The target is the DUF4911 domain-containing protein from Desulfovibrionaceae, and the binder is an 89-residue minibinder.

Target sequence: MSRRAPRIPKAPPPPARSGRLYVLLAKADIARFRFLLEARDNLALFTVLDPHRAALKVVFPPDREAEVRAALAQIATEIPLCVVEPRLSSS
Starting binder: GSKSLEVKISIRKAIKILKELIKKLKEKGDEEEESILKALLELIIIIWKESGEDEIIITIPETFIGSDPDFLKELIKKIMEEVEEEEED

In silico complex, binder last:
Amino acid sequence: MSRRAPRIPKAPPPPARSGRLYVLLAKADIARFRFLLEARDNLALFTVLDPHRAALKVVFPPDREAEVRAALAQIATEIPLCVVEPRLSSS
Amino acid sequence: GSKSLEVKISIRKAIKILKELIKKLKEKGDEEEESILKALLELIIIIWKESGEDEIIITIPETFIGSDPDFLKELIKKIMEEVEEEEED
């Protein structure tokens, strides 16, 4: 197989499909998380899934995933959080 | 630069572990940790429904900043202990 194989998956995702990562953190940290995430040029948006403990869904353009992951790693140095995601076999 | 810890676990196993941990926390009266485990349980179910995948990855940065991260550390420690037992299969 050539090292220059196509970077595109076998089939494009559905038009409404976005990149998704899920974040778990303390409820008290939601406002700080929003501020820090928005400071990164609105790279991603998020929705609160469980207001009792902040379970968040972070949504972004799929081709920006590496940037979003880097942003979450940087935010994690200021706010205790875990990233949860499905384990996928595709790149 | 800091490192992060990745915990890979099947959704079915994670649900079983979380239900047991929630039960133990209820018996101790540890309402704050109980609530966070319930939130994680709901999140895992949402991920399963949205993705159709049967495994998850939980990524924990080594640099927990120490204002009040104890529930996350306890949660991850207990999940790792249960995962270690189940990896034998």
């Amino acid at each position: 197989m050539s090292r220059r194989a196509p970077r595109i998956p076998k089939a494009p995702p559905p038009p409404a499909r976005s990149g998704r990562l899920y974040v778990l953190l303390a409820k008290a940290d939601i406002a700080r998380f929003r501020f820090l995430l928005e400071a990164r040029d609105n790279l991603a948006l998020f929705t609160v899934l469980d207001p009792h403990r902040a379970a968040l869904k972070v949504v972004f353009p799929p081709d920006r995933e590496a940037e979003v992951r880097a942003a979450l790693a940087q935010i994690a140095t200021e706010i205790p959080l875990c990233v949860v995601e499905p384990r996928l076999s595709s790149s | 630069g800091s490192k992060s810890l990745e915990v890979k676990i099947s959704i079915r196993k994670a649900i079983k572990i979380l239900k047991e941990l929630i039960k133990k926390l209820k018996e101790k009266g540890d309402e704050e940790e109980e609530s966070i485990l319930k939130a994680l349980l709901e999140l895992i179910i949402i991920i399963w429904k949205e993705s159709g995948e049967d495994e998850i990855i939980i990524t924990i940065p080594e640099t927990f900043i120490g204002s009040d991260p104890d529930f996350l550390k306890e949660l991850i420690k207990k999940i790792m202990e249960e995962v270690e037992e189940e990896e034998e299969d």

All the structures and binding results below come from computation; none has been measured at the bench.

The first round makes two substitutions in the binder, I47F and T63M. I47 sits on helix 2 and packs against the target's Y22, V84, E85 and P86, while T63, at the start of helix 3, only grazes the target's A76 and T77. The double variant is predicted to bind far worse, so the starting design stays as the template. The model no longer gives a trustworthy placement, so there are no new contacts to read. One plausible factor is size, since phenylalanine is bulkier than the isoleucine it replaces in a well-packed spot, but the pair can't be separated.

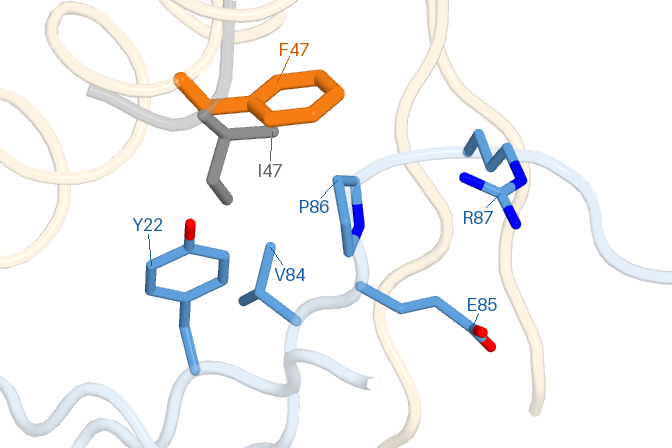
Close-up of I47F, with the old side chain in gray, the new one in orange and the target's Y22, V84, E85, P86 and R87 in blue. Dashes in these pictures mark polar contacts in a single prediction; only those that persist from model to model count as bonds in the text.

Next come I57R and L72D. I57 is on binder strand 2, where its backbone hydrogen-bonds with the backbone of the target's E85 and its side chain packs on the target's R87. L72, on helix 4, rests against the target's C82. This variant heavily underperforms the template in silico, and the template is unchanged. Again no reliable pose comes back. Both substitutions put a charge where a greasy side chain was, and R57 would bring a positive charge towards the target's own R87, which probably hurts.

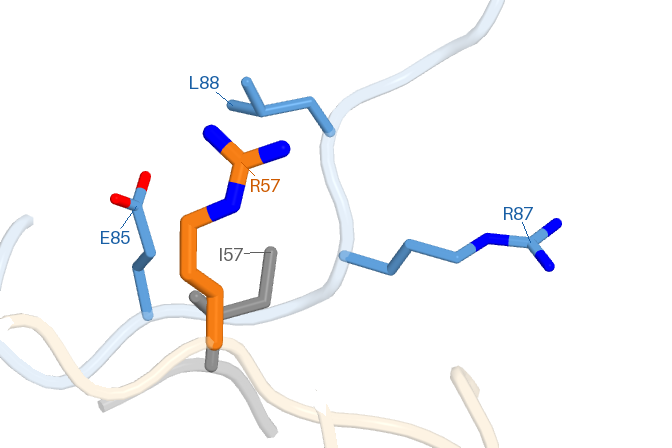
Close-up of I57R with the target's E85, R87 and L88.

The following round is a single substitution, P61Y, near the end of strand 2. The proline touches just one target residue, A76. The tyrosine variant outperforms the template in silico and becomes the new template. Y61 now packs on the target's A73, A76 and L81. Nearby, the side chain of the binder's T63 gains a hydrogen bond to the backbone of the target's A76, and F64 adds the target's C82 to its contacts, although L72 loses its own contact with C82. The likely reason is simple: a large aromatic side chain covers more of this greasy patch than proline can.

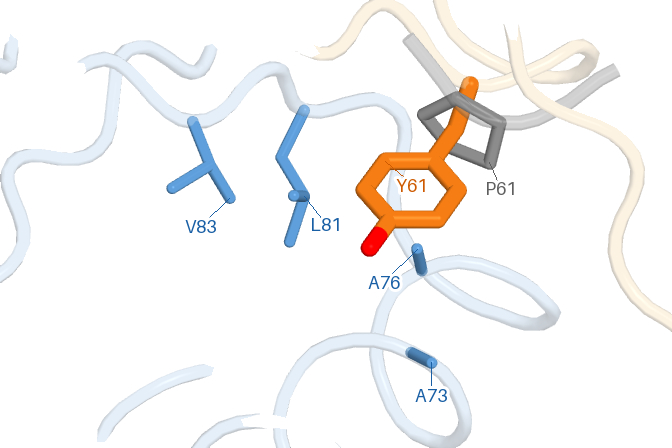
Close-up of P61Y with the target's A73, A76, L81 and V83.

Four substitutions arrive together in the next round: K8A, L40F, E53D and I56M. In the template, K8 on strand 1 packs on the target's R87 despite the like charge, L40 on helix 2 packs on L24, E53 in the loop before strand 2 packs on P86 and L88, and I56 on strand 2 packs on V84 and E85. The result is predicted to bind far worse, and the template holds. With no dependable pose for the variant, the contacts don't say which of the four does the damage.

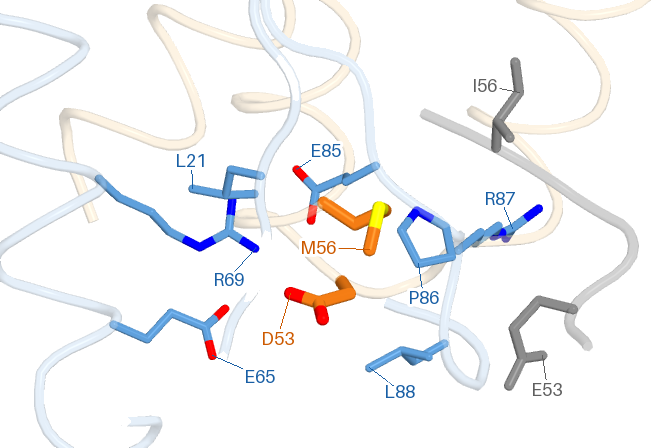
Close-up of I56M and E53D, with the variant laid onto the earlier design's pose, and the target's L21, E65, R69, E85, P86, R87 and L88.

Now A39S and E55G. A39, on helix 2, packs on the target's R53. E55, at the start of strand 2, does three things with the target's R87: a backbone-to-backbone hydrogen bond, side-chain packing and a salt bridge. The pair is predicted to bind about as well as the template, which is kept. S39 picks up a hydrogen bond to the target's D50. G55 keeps only the backbone hydrogen bond to R87, and the neighboring I56 lets go of E85. Losing the salt bridge seems to cost little here, though the new serine contact could be compensating.

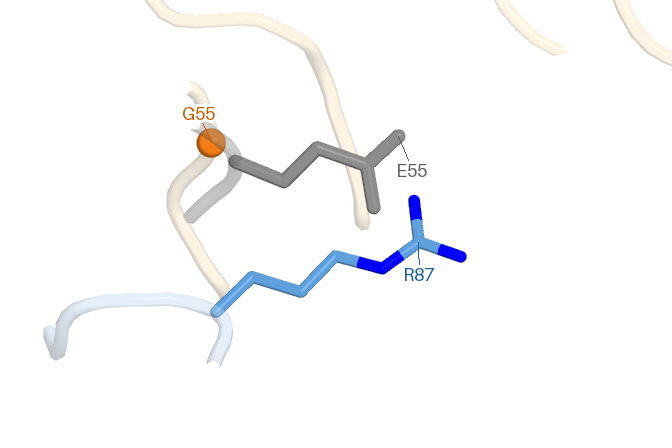
Close-up of E55G with the target's R87.

The next variant carries A39N, E53D, I56A and F64N. The first three positions have the contacts already described; F64, on helix 3, packs on the target's P80, L81 and C82. This combination falls far behind the template in silico and is dropped. N39 does reach L24 as well as R53, but D53 and A56 hold no steady contact, and N64 touches A76 instead of its former three partners. The whole pose shifts, with I47 losing E85 and P86. A small polar asparagine is probably a poor stand-in for phenylalanine on a greasy surface, but four changes at once leave the blame shared.

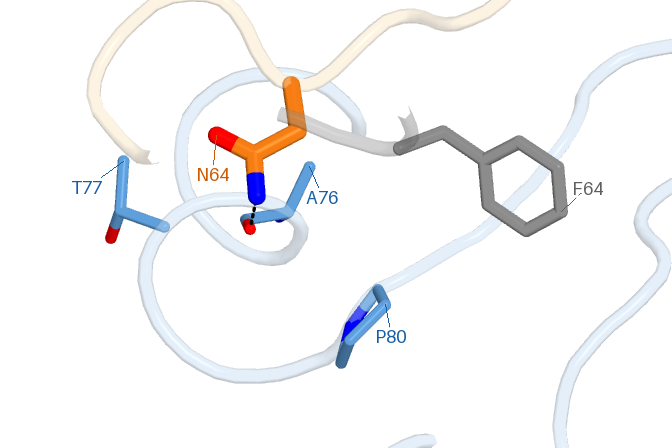
Close-up of F64N, with the old binder laid onto the new pose, and the target's A76, T77 and P80.

Two helix 2 substitutions follow, L43I and I46E. L43 packs on the target's Y22 and A55, and I46 on its L49. Together they are predicted to bind better, and the template now carries both along with Y61. I43 touches Y22, L24, A55 and V84, twice as many partners as the leucine had. E46 keeps L49 and adds Y22, and the binder's I60 gains C82. The wider packing of I43 is a reasonable explanation, but the two were never tested apart.

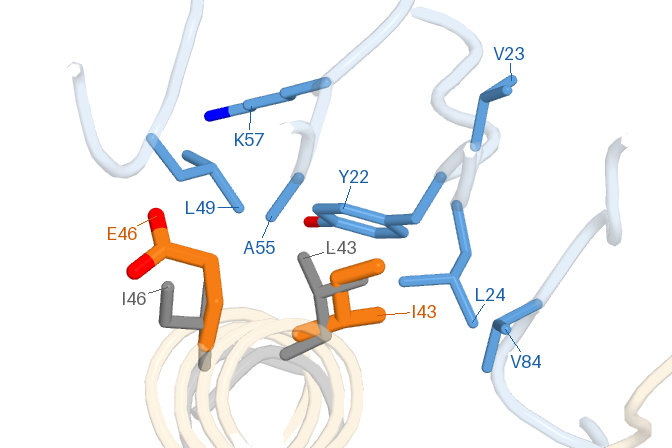
Close-up of L43I and I46E with the target's Y22, V23, L24, L49, A55, K57 and V84.

S35N is tried alone. S35 is on helix 2 and only brushes the target's H52 and R53. The substitution makes no real difference to predicted binding, and the template stays put. N35 has no steady contact of its own, while the binder's E50 gains packing on R20. With so little contact to begin with, there is probably not much to win or lose here.

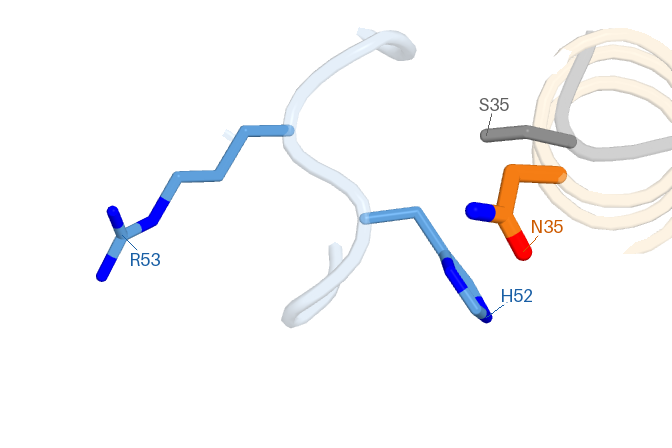
Close-up of S35N with the target's H52 and R53.

Back to strand 2 with T59V and Y61L. T59 pairs backbone to backbone with the target's V83, and Y61 packs on A73, A76 and L81. The double variant is predicted to bind far worse, so both residues remain as they were. The strand's pairing has slipped: V59 now bonds with E85, where I57 used to, I57 moves on to R87, and L61 pairs with V83. L61 also packs on V83 and has lost all three of the tyrosine's partners. Leucine lacks tyrosine's size and aromatic ring, which may be part of the problem, but T59V could equally have helped the strand to slide.

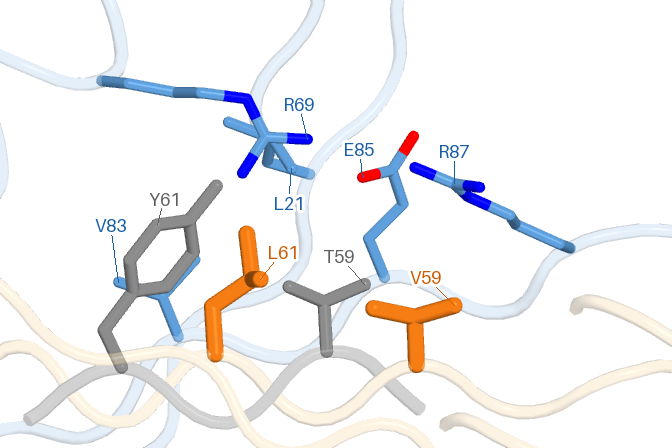
Close-up of Y61L and T59V, with the old binder laid onto the new pose, and the target's L21, R69, V83, E85 and R87.

E42R reverses a charge on helix 2. E42 lies between opposites: it forms a salt bridge with the target's R53 but also sits close to D50, which is negative like itself. The outcome is level with the template, which carries on unchanged. R42 packs on L49 instead. The swap removes an attraction and a repulsion together, so the two may roughly cancel.

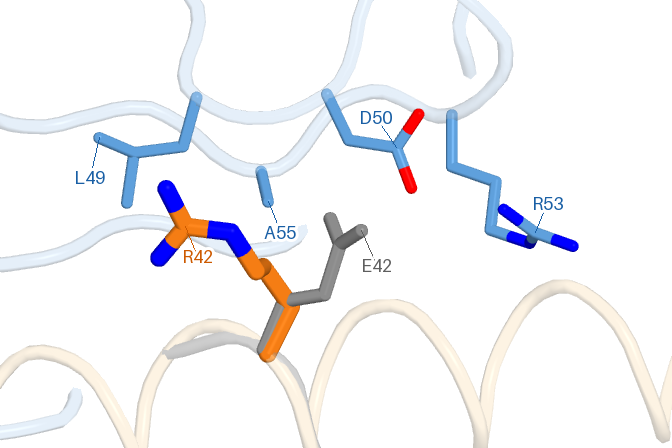
Close-up of E42R with the target's L49, D50, R53 and A55.

Position 35 comes up again, this time as S35L. The serine still only skims the target's H52 and R53. Predicted binding is once more about the same, and the serine stays. The leucine skims the same two residues and nothing else. Polar or greasy, a side chain here appears to sit too far out to matter much.

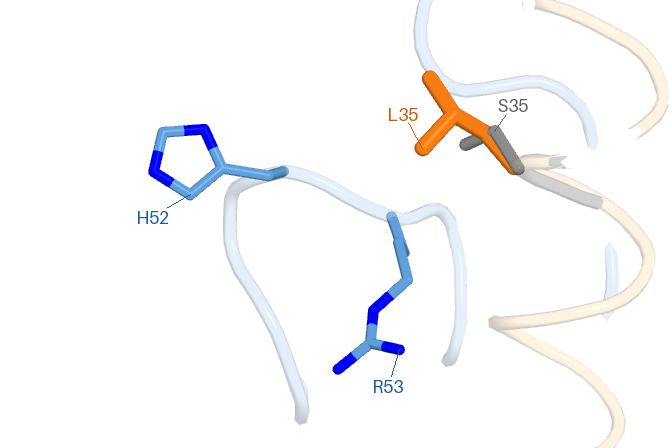
Close-up of S35L with the target's H52 and R53.

E55G returns by itself, a useful test because it was earlier paired with A39S. E55 still has its backbone hydrogen bond, packing and salt bridge with the target's R87. The single variant ties with the template, which is retained. As before, G55 keeps the backbone bond to R87 and I56 loses E85. Since no other substitution is present to compensate, the salt bridge itself seems to add little in the model.

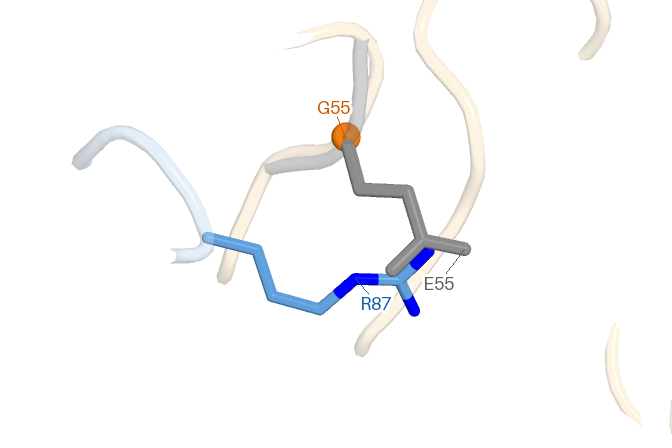
Close-up of E55G with the target's R87.

The next round combines K38Q, E53Q, I57Q and I58T. K38, on helix 2, packs on the target's R53; E53 on P86 and L88; I57 pairs with E85 and packs on E85 and R87; and I58 packs on V84. This one underperforms by a wide margin in silico, and none of it is kept. No credible pose emerges. Two of the changes swap greasy strand residues for polar ones, which likely weakens the packing, but the round can't single them out.

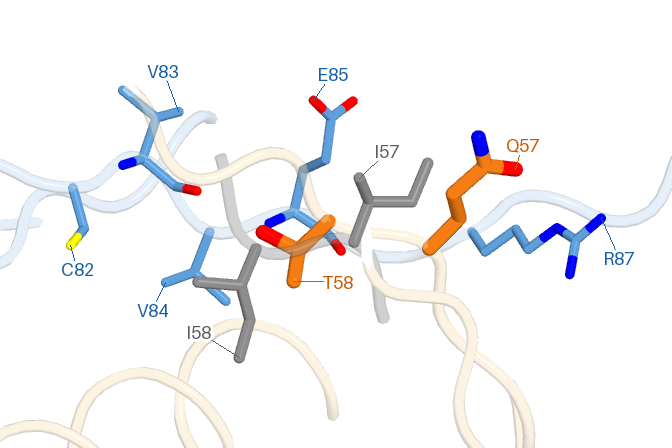
Close-up of I57Q and I58T, with the variant laid onto the earlier design's pose, and the target's C82, V83, V84, E85 and R87.

Then S2Y, K38R, E55M and Y61M. S2, near the binder's N-terminus, barely meets the target's A73 and T77; K38, E55 and Y61 have the contacts given above. The variant is predicted to bind worse, though this is not one of the collapses, and the template survives. Y2 packs on T77, R38 stays against R53 with the same like charge, and M55 keeps its backbone bond while packing on R87 and S89. The binder's D54 even gains hydrogen bonds to S89. Against that, M61 holds only A76, and I47 loses V84 and E85. Shrinking the tyrosine's contact patch is a likely cost, and the gains at the strand's start don't make up for it.

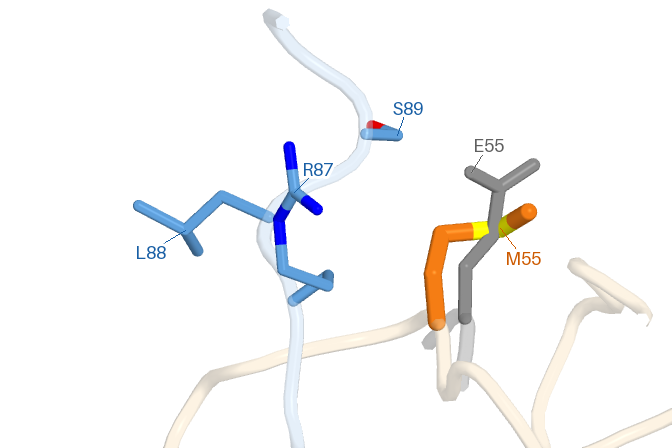
Close-up of E55M with the target's R87, L88 and S89.

Another foursome: S2M, I47E, S51D and F64Y. I47 packs on the target's Y22, V84, E85 and P86, S51 on helix 2 touches P86, and F64 covers P80, L81 and C82. The variant is predicted to bind far worse, and the template doesn't move. On paper the contacts look decent: E47 forms a salt bridge with R20 and a hydrogen bond to Y22, M2 packs on A76 and T77, and Y64 keeps all of its partners. But E47 gives up V84, D51 merely grazes R17 and R20, and both I36 and I43 lose L24. Putting a charge into a largely greasy contact probably costs more than the salt bridge returns.

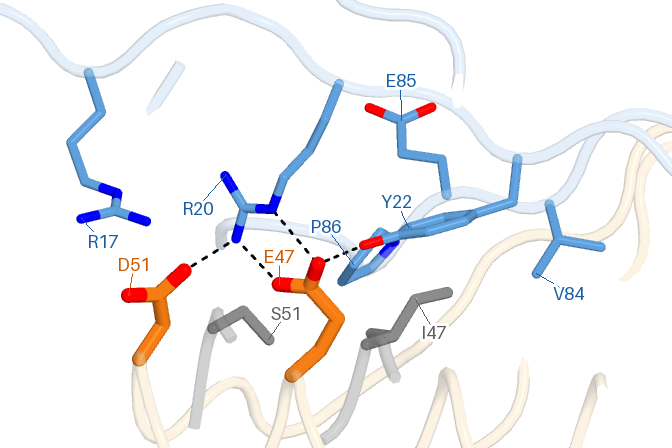
Close-up of I47E and S51D with the target's R17, R20, Y22, V84, E85 and P86.

The next variant brings back A39S and E55G and adds I60F and E87A. A39 packs on the target's R53, E55 has its familiar trio of interactions with R87, I60 on strand 2 packs on C82, and the binder's E87, near the C-terminus, has no steady contact. This combination outperforms the template in silico and replaces it. S39 still packs on R53, G55 keeps its backbone bond, F60 only just reaches C82, and A87 touches nothing. F64 gains L24, while I36 and L40 lose it. These contacts don't really explain the improvement. A39S with E55G was neutral earlier, which hints at the two newcomers, but no variant isolates them.

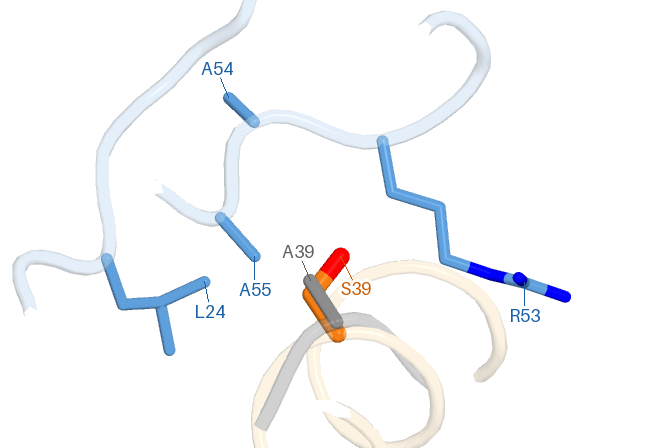
Close-up of A39S with the target's L24, R53, A54 and A55.

That last variant is the overall best, and it is predicted to bind far better than the starting design. It carries A39S, L43I, I46E, E55G, I60F, P61Y and E87A.

Final binder: GSKSLEVKISIRKAIKILKELIKKLKEKGDEEEESILKSLLEIIIEIWKESGEDGIIITFYETFIGSDPDFLKELIKKIMEEVEEEAED

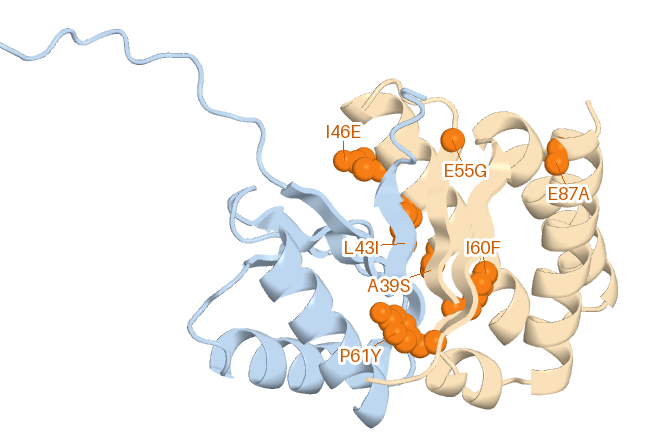
The whole final complex, with the target in pale blue, the binder in pale orange and the side chains that differ from the start shown as orange spheres.

So what does this target want from a binder? The predictions favor a greasy core with charges around it. On helix 2, keep isoleucine at 47, against the target's Y22, V84, E85 and P86; both phenylalanine and glutamate appear only in variants that fail badly. Isoleucine at 43 and glutamate at 46 are favored as a pair. In the final model, E46 and E50 both form salt bridges with the target's K57, and E50 forms another with R20, so acids suit that side of the helix.

On strand 2, the backbone pairing with the target's V83, E85 and R87 is worth protecting. Greasy residues at 56, 57 and 58 look safest, since polar or charged swaps at 57 and 58 occur only in far weaker variants, as do both changes at 56. Position 61 wants a large aromatic: tyrosine beats proline on its own, and leucine and methionine both turn up in losing combinations. Phenylalanine at 64 is the safe choice over the target's P80, L81 and C82.

Other positions are forgiving. Position 35 accepts serine, asparagine or leucine, position 42 accepts either charge, and position 55 does as well with glycine as with glutamate. Avoid placing charges in the greasy core, and don't assume that a new salt bridge will pay for lost packing. Be wary of altering E53 too: aspartate and glutamine there show up only in variants that do far worse, though never alone.